# A nanobody against bis(5'-adenosyl)-triphosphatase

The target is a bis(5'-adenosyl)-triphosphatase from the plant family Malvaceae, and the binder is a 122-residue nanobody (VHH).

Target sequence, possibly one domain of the protein: MTKLQLLYPLGLGLGGPFCFINFCRRGFQTIPLSGGASPAKMSTEFYSFGPYKIDPKEVFYSTPLSYAMVNLRPVVPGHVLVCPRREVKRFADLTVEETQDLWLTAQKIGGRLECFHKASSLTFTIQDGPKAGQTVPHVHIHILPRKDGDFERNDEIYDEM

Starting nanobody: QLQLVESGGGLVQAGGSLRLSCTASGFSYFAGWFRQGPGKEREFVASIDENGRTAYYADSVKGRFTISRDNAKNTLYLQMNSLKSEDTAVYYCATTSDDGGFIDDPEDYAYWGKGTRVTVSS

Here is the predicted structure of the unmutated complex.
């Protein structure tokens, strides 16, 4: 679990530091299980990720059509996955609404990750199909915050995926 | 327009319990509780998904608070046990818009109640 919050230095300027400070104030973390300390039981509902069922407690962002989770084996700090809720194997099989929601979700999350990890760039990528390296048959966008010196060659990040 | 009304706040001794209720004209995908303590910013307490099946809690309340949701009655609950002085705050009920969002981020909750005060005395 990563519990990261930026303490805010408030610089009051027109549209500048206020927007950046508010944008950066949110942490990315897995919300802990409710059932471990209360008589209330965990829900039996899961998010689909190919043949796997993702415990909702691993999900930090959700919309009617998409969800996001921290990658189990992150390549860089802040490596997350954005997935459609429906089990869809290939990118071309998404509906228009699913495609729009998926990428708008990725855009919003990416901005928060970049700020939170003090990165200066983002990699967004889909490995669509087995020959492109898709190992789970479910569409997912990788979001990777990028910094100077994270890899010697820029393209090494794709070798680590 | 969604309207949310909290109730159940009050004065309670440390170690005690309270149950908050929030009646709404409807709830969207996430319904949750946030709180604002004296001199503090509003913080996430708990949220529950549209089916009432999956609950999310801030670390500070995990194991002591239980959120639940009765969609037939359009009512959200927060059972607060083992209360501490640090739990003193105004508690707000909130729900997301139809677009969803970050589960623990108050800026992604579109509709808010006016709050109910909880005071925990030592």
């Amino acid at each position: 679990m990563t519990k990261l919050q930026l303490l805010y230095p408030l610089g009051l300027g027109l549209g500048g530091p206020f927007c950046f400070i508010n944008f950066c104030r949110r942490g990315f973390q897995t919300i802990p299980l409710s059932g471990g300390a209360s008589p209330a039981k965990m829900s039996t509902e899961f998010y689909s990720f190919g043949p796997y069922k993702i415990d909702p407690k691993e999900v930090f962002y959700s919309t009617p059509l998409s969800y996001a989770m921290v990658n189990l084996r992150p390549v860089v700090p802040g490596h997350v996955l954005v997935c459609p809720r429906r089990e869809v194997k290939r990118f071309a099989d998404l509906t228009v609404e699913e495609t729009q929601d998926l990428w708008l979700t990725a855009q919003k999350i990416g901005g928060r990750l970049e700020c939170f990890h003090k990165a200066s760039s983002l990699t967004f990528t889909i490995q669509d199909g087995p020959k492109a390296g898709q190992t789970v048959p479910h569409v997912h966008i990788h979001i990777l915050p990028r910094k100077d010196g994270d890899f010697e060659r820029n393209d090494e990040i794709y070798d680590e995926m | 327009q969604l309207q949310l009304v909290e109730s159940g706040g009050g004065l309670v001794q440390a170690g005690g319990s309270l149950r908050l209720s929030c009646t709404a004209s409807g709830f969207s995908y996430f319904a949750g509780w946030f709180r604002q303590g004296p001199g503090k910013e509003r913080e996430f307490v708990a949220s529950i998904d549209e089916n009432g099946r999956t609950a999310y809690y801030a670390d500070s309340v995990k194991g002591r608070f239980t959120i639940s949701r009765d969609n037939a009655k359009n009512t959200l609950y927060l059972q607060m046990n083992s209360l501490k002085s640090e739990d003193t705050a105004v508690y707000y009920c909130a729900t997301t818009s139809d677009d969803g969002g970050f589960i623990d981020d108050p800026e992604d909750y579109a509709y808010w109640g006016k709050g109910t005060r909880v005071t925990v005395s030592s």

The site centres on a target strand running from Phe60 to Thr63, followed by Pro64. To one side is a helix carrying Lys108, Ile109 and Arg112, and the site also takes in Tyr47, Pro56 and Arg85. Numbering is sequential along each chain and follows no antibody scheme. All complexes are modelled, and the binding outcomes are predictions drawn from them, not measurements.

At the start, the binder's third loop, CDR3, supplies most of the interface. Its Gly101 forms a backbone hydrogen bond with target Ser62, its Phe102 lies between the strand and the helix, and its Ile103 rests on target Phe60. Binder Asp105 and Asp108 form salt bridges with target Arg112 and Lys108, respectively. In CDR1, binder Tyr29 meets target Pro64 and binder Phe30 meets target Ser62, while Thr54 of CDR2 touches target Pro56.

## The CDR3 acids and the central aromatic rings

The first variant combines A55T and D108M, and the thing to know is that it is predicted to weaken the interaction with the target. Binder Ala55 has no lasting contact, whereas Asp108 pairs with target Lys108. Methionine cannot keep that salt bridge, which is a plausible cause. However, the variant has no reliable modelled pose, and the two replacements cannot be judged separately.

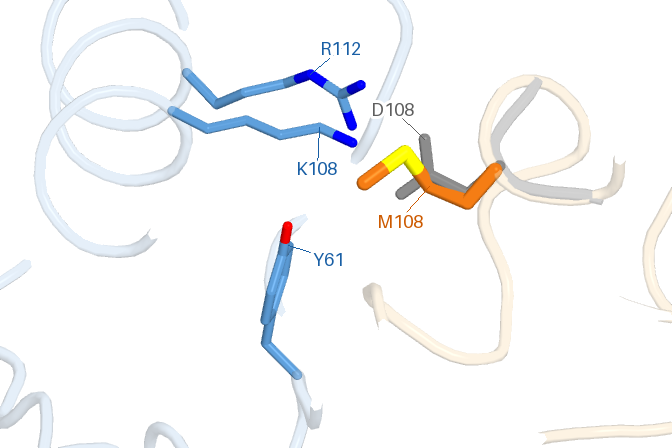
D108M laid onto the earlier pose, with the old side chain in gray, the new one in orange and target Tyr61, Lys108 and Arg112 in blue. Dashes in these pictures mark polar contacts in a single prediction; the description keeps to bonds found in a majority of the models.

Y29I with Y56M gives what is predicted to be a poorer binder than the starting design. Beforehand, binder Tyr29 lies against target Pro64, and Tyr56 grazes target Tyr47, Pro56 and Val59. Flat aromatic rings often sit well against proline, so losing both may cost useful packing. The new complex is too uncertain to confirm this.

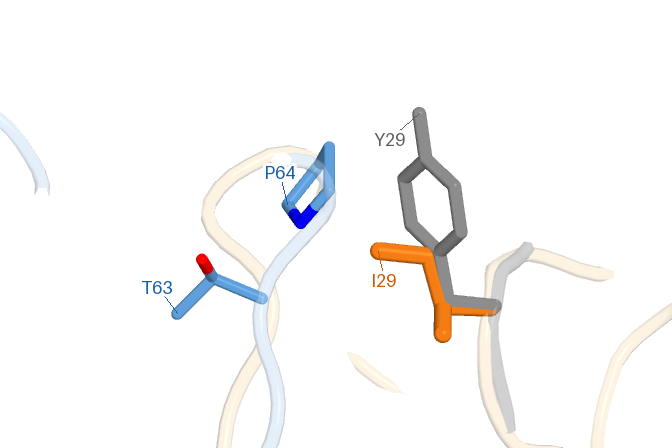
Y29I laid onto the earlier pose, beside target Thr63 and Pro64.

D49E with D108E is expected to lower affinity for the target. Both replacements keep the negative charge and add one carbon of reach. Binder Asp49 has no steady partner, while Asp108 already reaches target Lys108, so extra length could upset that pairing. With no dependable pose for the variant, this remains an inference.

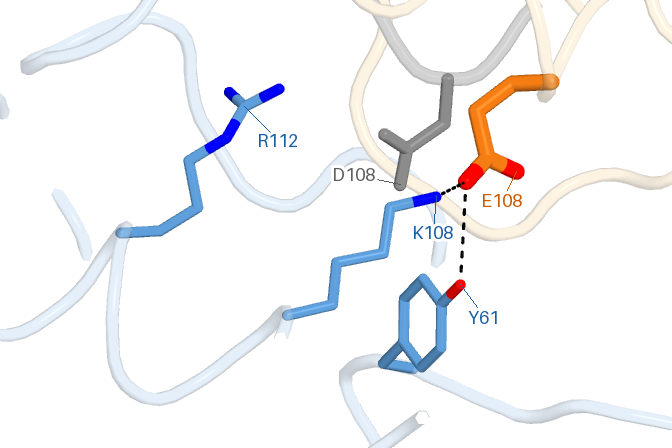
D108E with target Tyr61, Lys108 and Arg112.

The main point about A55Y with E107W is that the pair weakens the predicted interaction. Binder Ala55 makes no stable contact and Glu107 only brushes target Asn22, so the old contacts do not explain the result, and new ones cannot be assigned. Added bulk or the lost negative charge could be responsible.

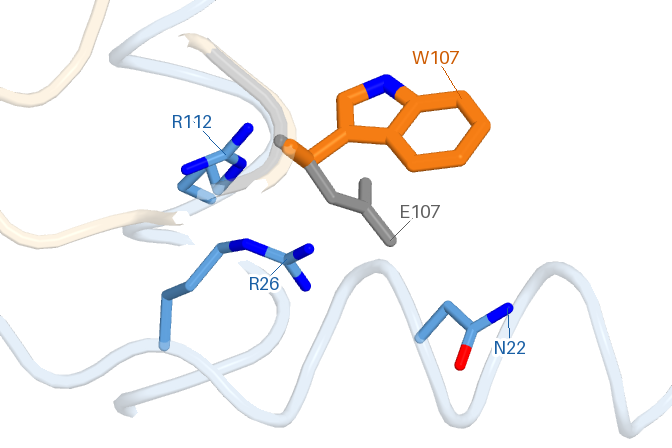
E107W laid onto the earlier pose, with target Asn22, Arg26 and Arg112.

With G101N and F102V, the nanobody is modelled as a poorer binder than the starting design. Binder Phe102 touches target Phe28, Phe60, Tyr61, Lys108, Ile109 and Arg112, a span that valine is probably too small to cover. Asparagine also adds a side chain where binder Gly101 bonds closely to the backbone of target Ser62. Either could explain why the variant finds no clear placement.

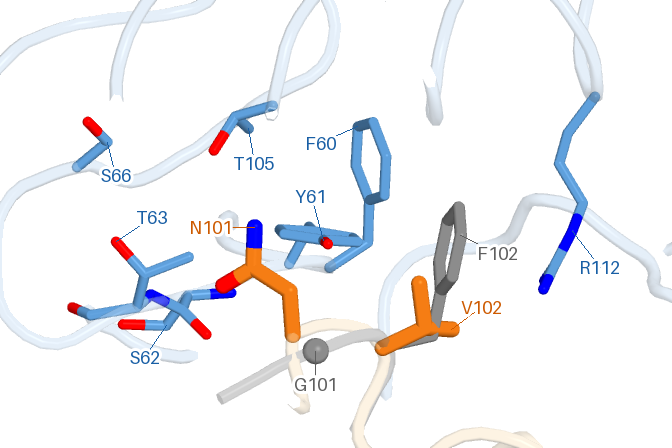
F102V and G101N laid onto the earlier pose, with target residues including Phe60, Tyr61, Ser62 and Arg112.

R53I with D108N is expected to reduce affinity. Binder Arg53 only skims target Ser43 and Glu45. Asparagine keeps roughly the shape of binder Asp108 but lacks the charge that pairs with target Lys108. This suggests that the charge matters, though the pose is unresolved and R53I may contribute. The starting design remains the best design so far.

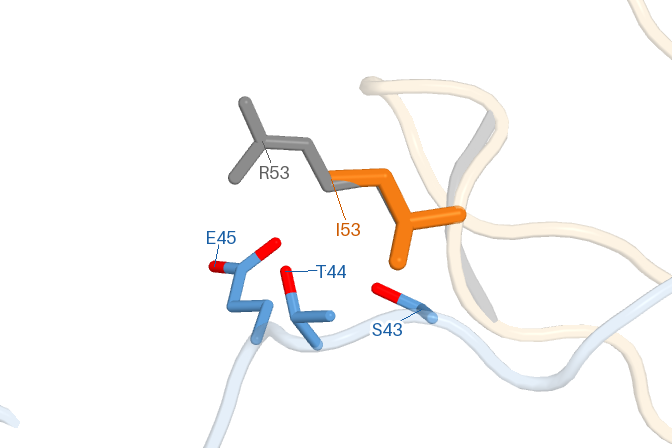
R53I laid onto the earlier pose, near target Ser43, Thr44 and Glu45.

## CDR2 and the surface around target Tyr47

The thing to know about D49E with D104G is that it is predicted to strengthen the interaction. Where binder Asp49 has no steady partner, Glu49 forms hydrogen bonds with target Tyr47 and Ser62 and a salt bridge with target Arg85. The extra carbon appears to bring the carboxylate within reach. Binder Gly104 gives up only a glancing contact with target Gln29 and may let CDR3 adjust.

The pose shifts, bringing binder Thr54 against target Tyr47, binder Asp99 against target Pro64 and binder Ile103 against target Tyr61. Neither replacement is tested alone, but the result casts suspicion on D108E in the earlier pairing with D49E. Both D49E and D104G are carried forward in the new best design so far.

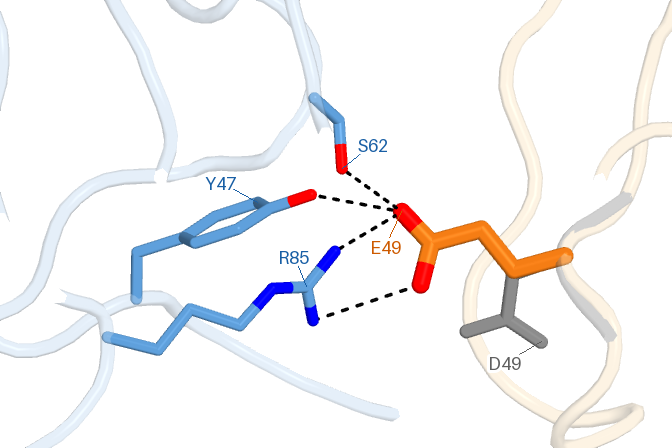
D49E with the old binder laid onto the new pose, among target Tyr47, Ser62 and Arg85.

E49F with A110D yields a predicted binder far poorer than the best design so far. Phenylalanine can make none of Glu49's polar bonds to target Tyr47, Ser62 and Arg85, and it needs more room. That seems the likelier cause, since binder Ala110 has no regular target contact, but the variant cannot be placed with confidence.

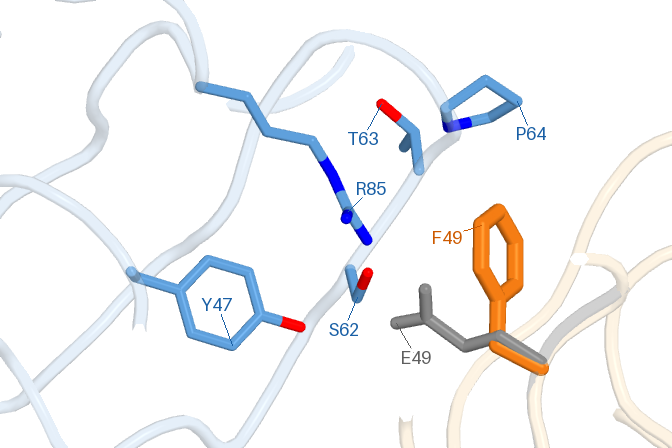
E49F laid onto the earlier pose, with target Tyr47, Ser62, Thr63, Pro64 and Arg85.

F30L with Y56F is expected to raise affinity for the target. Binder Tyr56 forms a hydrogen bond with target Tyr47 and rests on target Pro56. Phenylalanine lacks the hydroxyl and lies against both, suggesting that nonpolar contact serves better here than the hydrogen bond. Binder residue 30 only grazes target Ser62 before and after, while a shift in pose brings binder Ile103 against that serine. Both replacements join the best design so far.

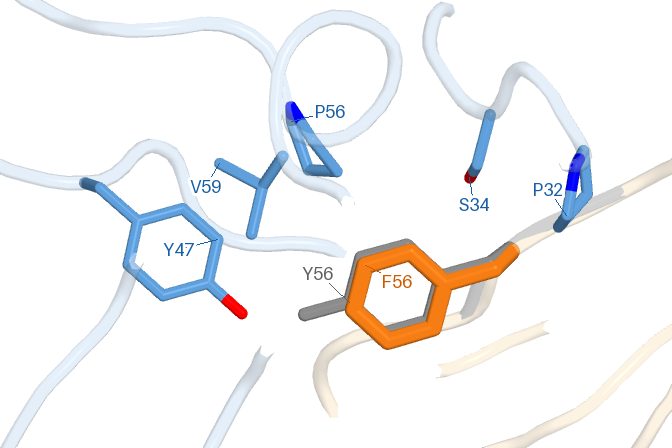
Y56F with the old binder laid onto the new pose, near target Pro32, Ser34, Tyr47, Pro56 and Val59.

## The target strand and its flanks

What matters about G52N with G101W is that the pair greatly weakens the computed interaction. Binder Gly52 lightly touches target Ser43, and Gly101 bonds to the backbone of target Ser62. As with G101N, no trustworthy pose emerges. A side chain at position 101 may obstruct the close approach of the backbones, although both variants contain a second replacement.

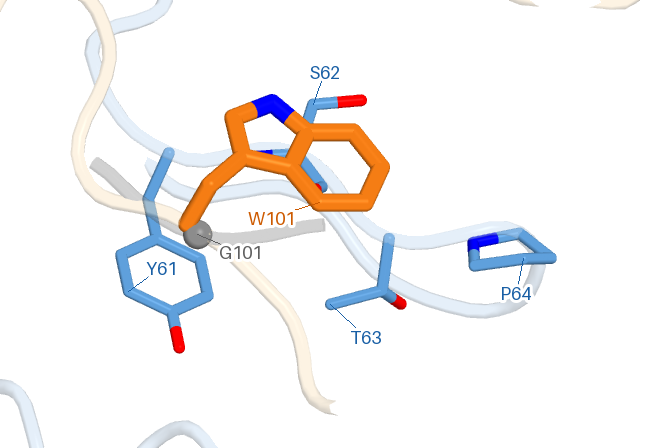
G101W laid onto the earlier pose, along target Tyr61, Ser62, Thr63 and Pro64.

Y29F with I103W makes for a far poorer predicted binder than the best design so far. Binder Phe29 still lies against target Ser62, Thr63 and Pro64, but it loses tyrosine's hydrogen bonds to Ser62, Arg85 and the Thr63 backbone. Binder Ile103 contacts target Val59 through Ser62 and shares a backbone hydrogen bond with Phe60. Tryptophan keeps only the packing against Phe60 and bonds to the Val59 backbone instead.

The pose moves, and binder Phe102 loses touch with target Lys108. Both replacements remove contacts with the strand, so either could account for the outcome.

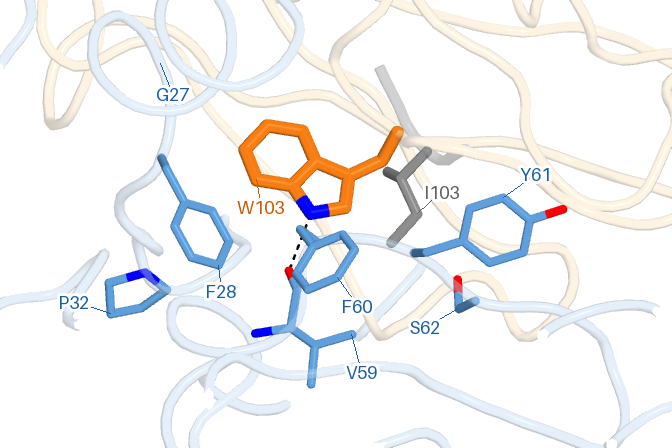
I103W with target residues including Phe28, Val59, Phe60, Tyr61 and Ser62.

L30I with F56Y is expected to lower affinity sharply. The restored binder Tyr56 again forms a hydrogen bond with target Tyr47 in place of packing against it, while Ile30, like leucine, just brushes target Ser62. In the shifted pose, that serine loses its hydrogen bond from binder Tyr29 and its contact with binder Ile103. This fits a preference for phenylalanine at position 56, but isoleucine's branching near the backbone could also disturb neighbouring Tyr29.

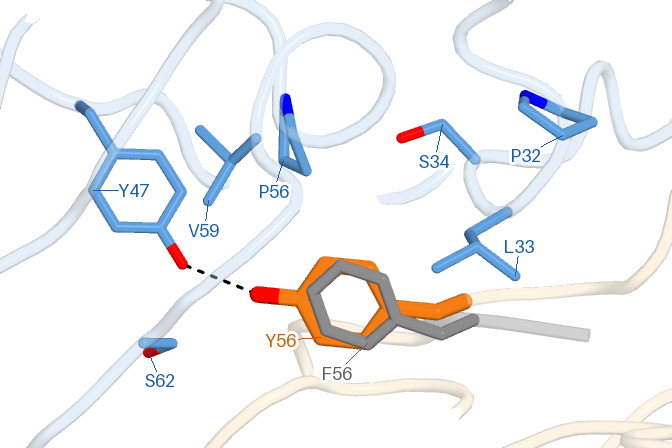
F56Y with target residues including Pro32, Tyr47, Pro56, Val59 and Ser62.

## The target helix, the CDR2 edge and the loop bases

The thing to know about F56V with D105R is that it is predicted to weaken the interaction greatly. The smaller binder Val56 touches target Pro56 and Lys57 but no longer reaches Tyr47. Binder Arg105 gains contact with target Phe20, yet puts a positive charge beside target Arg112, where aspartate makes a salt bridge. Repulsion and lost ring packing may both contribute. As the pose changes, binder Tyr29 loses its bond to target Ser62, and binder Phe102 and Ile103 part from target Lys108 and Tyr61, respectively.

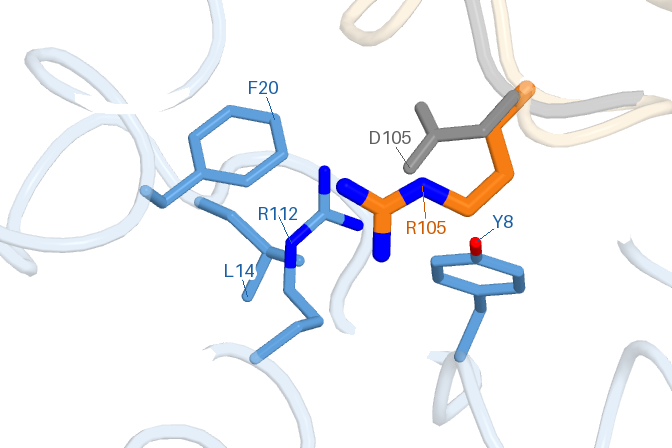
D105R with the old binder laid onto the new pose, near target Tyr8, Leu14, Phe20 and Arg112.

With T54N and D108Y, the nanobody is computed to be a much poorer binder than the best design so far. In that design, binder Thr54 sits against target Tyr47 and Pro56, and Asp108 bridges to both target Lys108 and Arg112. Asparagine lacks threonine's methyl group, and tyrosine lacks the charge. Both sides of the interface may suffer, though the variant's pose is too uncertain to inspect.

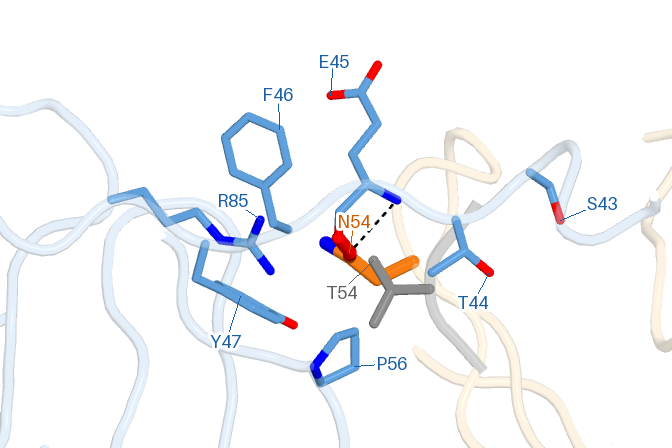
T54N with target residues including Glu45, Tyr47, Pro56 and Arg85.

A31M with S97G is expected to increase affinity. Neither binder position has a steady target contact before or after, and the shifted pose even costs binder Asp108 its salt bridge with target Arg112. The contacts do not explain the gain. Altered packing or flexibility at the bases of CDR1 and CDR3 is one possibility. Both replacements are kept in the best design so far.

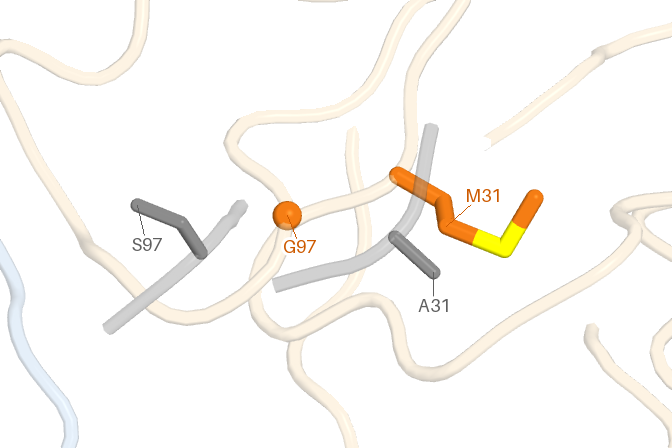
A31M and S97G, with no target residue close enough to be drawn.

The main point about R53K with D108K is that the pair greatly weakens the modelled interaction. Binder Lys53 settles against target Glu45, which arginine only skims. At binder position 108, lysine loses the salt bridge to target Lys108 and sits near the positive charge of target Arg112. The pose shifts, and binder Phe102 also leaves target Lys108. Charge reversal is the more plausible cause, as it may be with D105R.

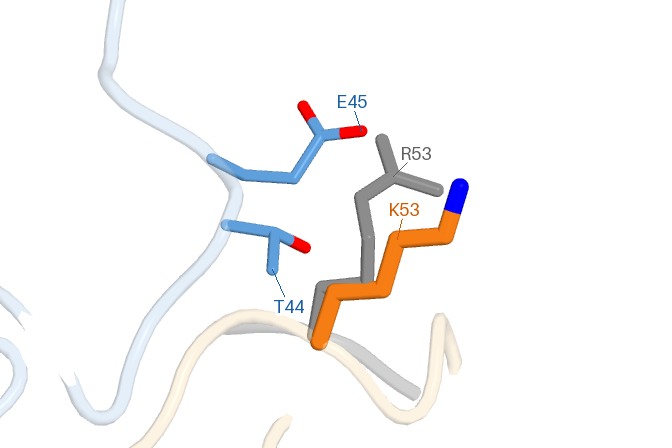
R53K beside target Thr44 and Glu45.

## The whole interface

The best design overall carries F30L, A31M, D49E, Y56F, S97G and D104G. It is predicted to bind far better than the starting nanobody, and its interface is modelled with confidence.

Final sequence: QLQLVESGGGLVQAGGSLRLSCTASGFSYLMGWFRQGPGKEREFVASIEENGRTAFYADSVKGRFTISRDNAKNTLYLQMNSLKSEDTAVYYCATTGDDGGFIGDPEDYAYWGKGTRVTVSS

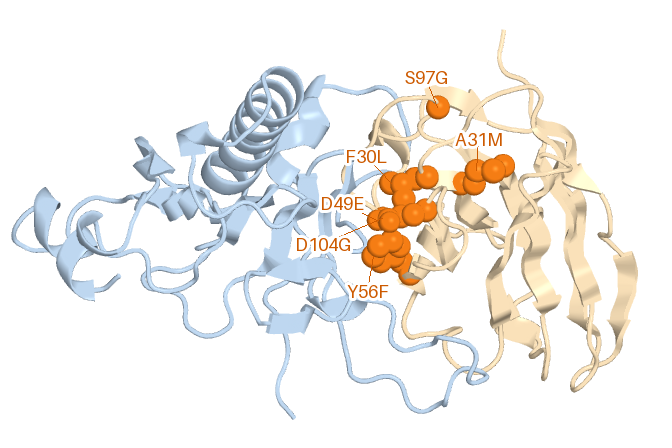
The whole final complex, with the target in pale blue, the binder in pale orange and side chains that differ from the start as orange spheres.

Every variant changes two residues, so preferences at single positions are inferences. The predictions favor a CDR3 that lies closely along the target strand, with binder Gly101 and Ile103 bonding to the backbones of target Ser62 and Phe60. Between them, the large ring of binder Phe102 spans strand and helix. The target's positive charges call for acids: binder Asp105 pairs with target Arg26 and Arg112, binder Glu107 with target Arg26, and binder Asp108 with target Lys108.

Around target Ser62 and Arg85, the predictions favor polar groups with enough reach, supplied by binder Tyr29 and Glu49. Near target Pro56 they favor packing from binder Thr54 and Phe56, with Thr54 also covering target Tyr47. Binder Leu30, Met31, Gly97 and Gly104 accompany predicted gains without a clear contact role.

The changes to avoid in the binder, on these predictions, are side chains at position 101, a small residue at 102, a bulky one at 103, and loss of the polar groups at 29 or 49. Keep aspartate at 105 and 108, and in particular keep positive charge there away from target Arg112.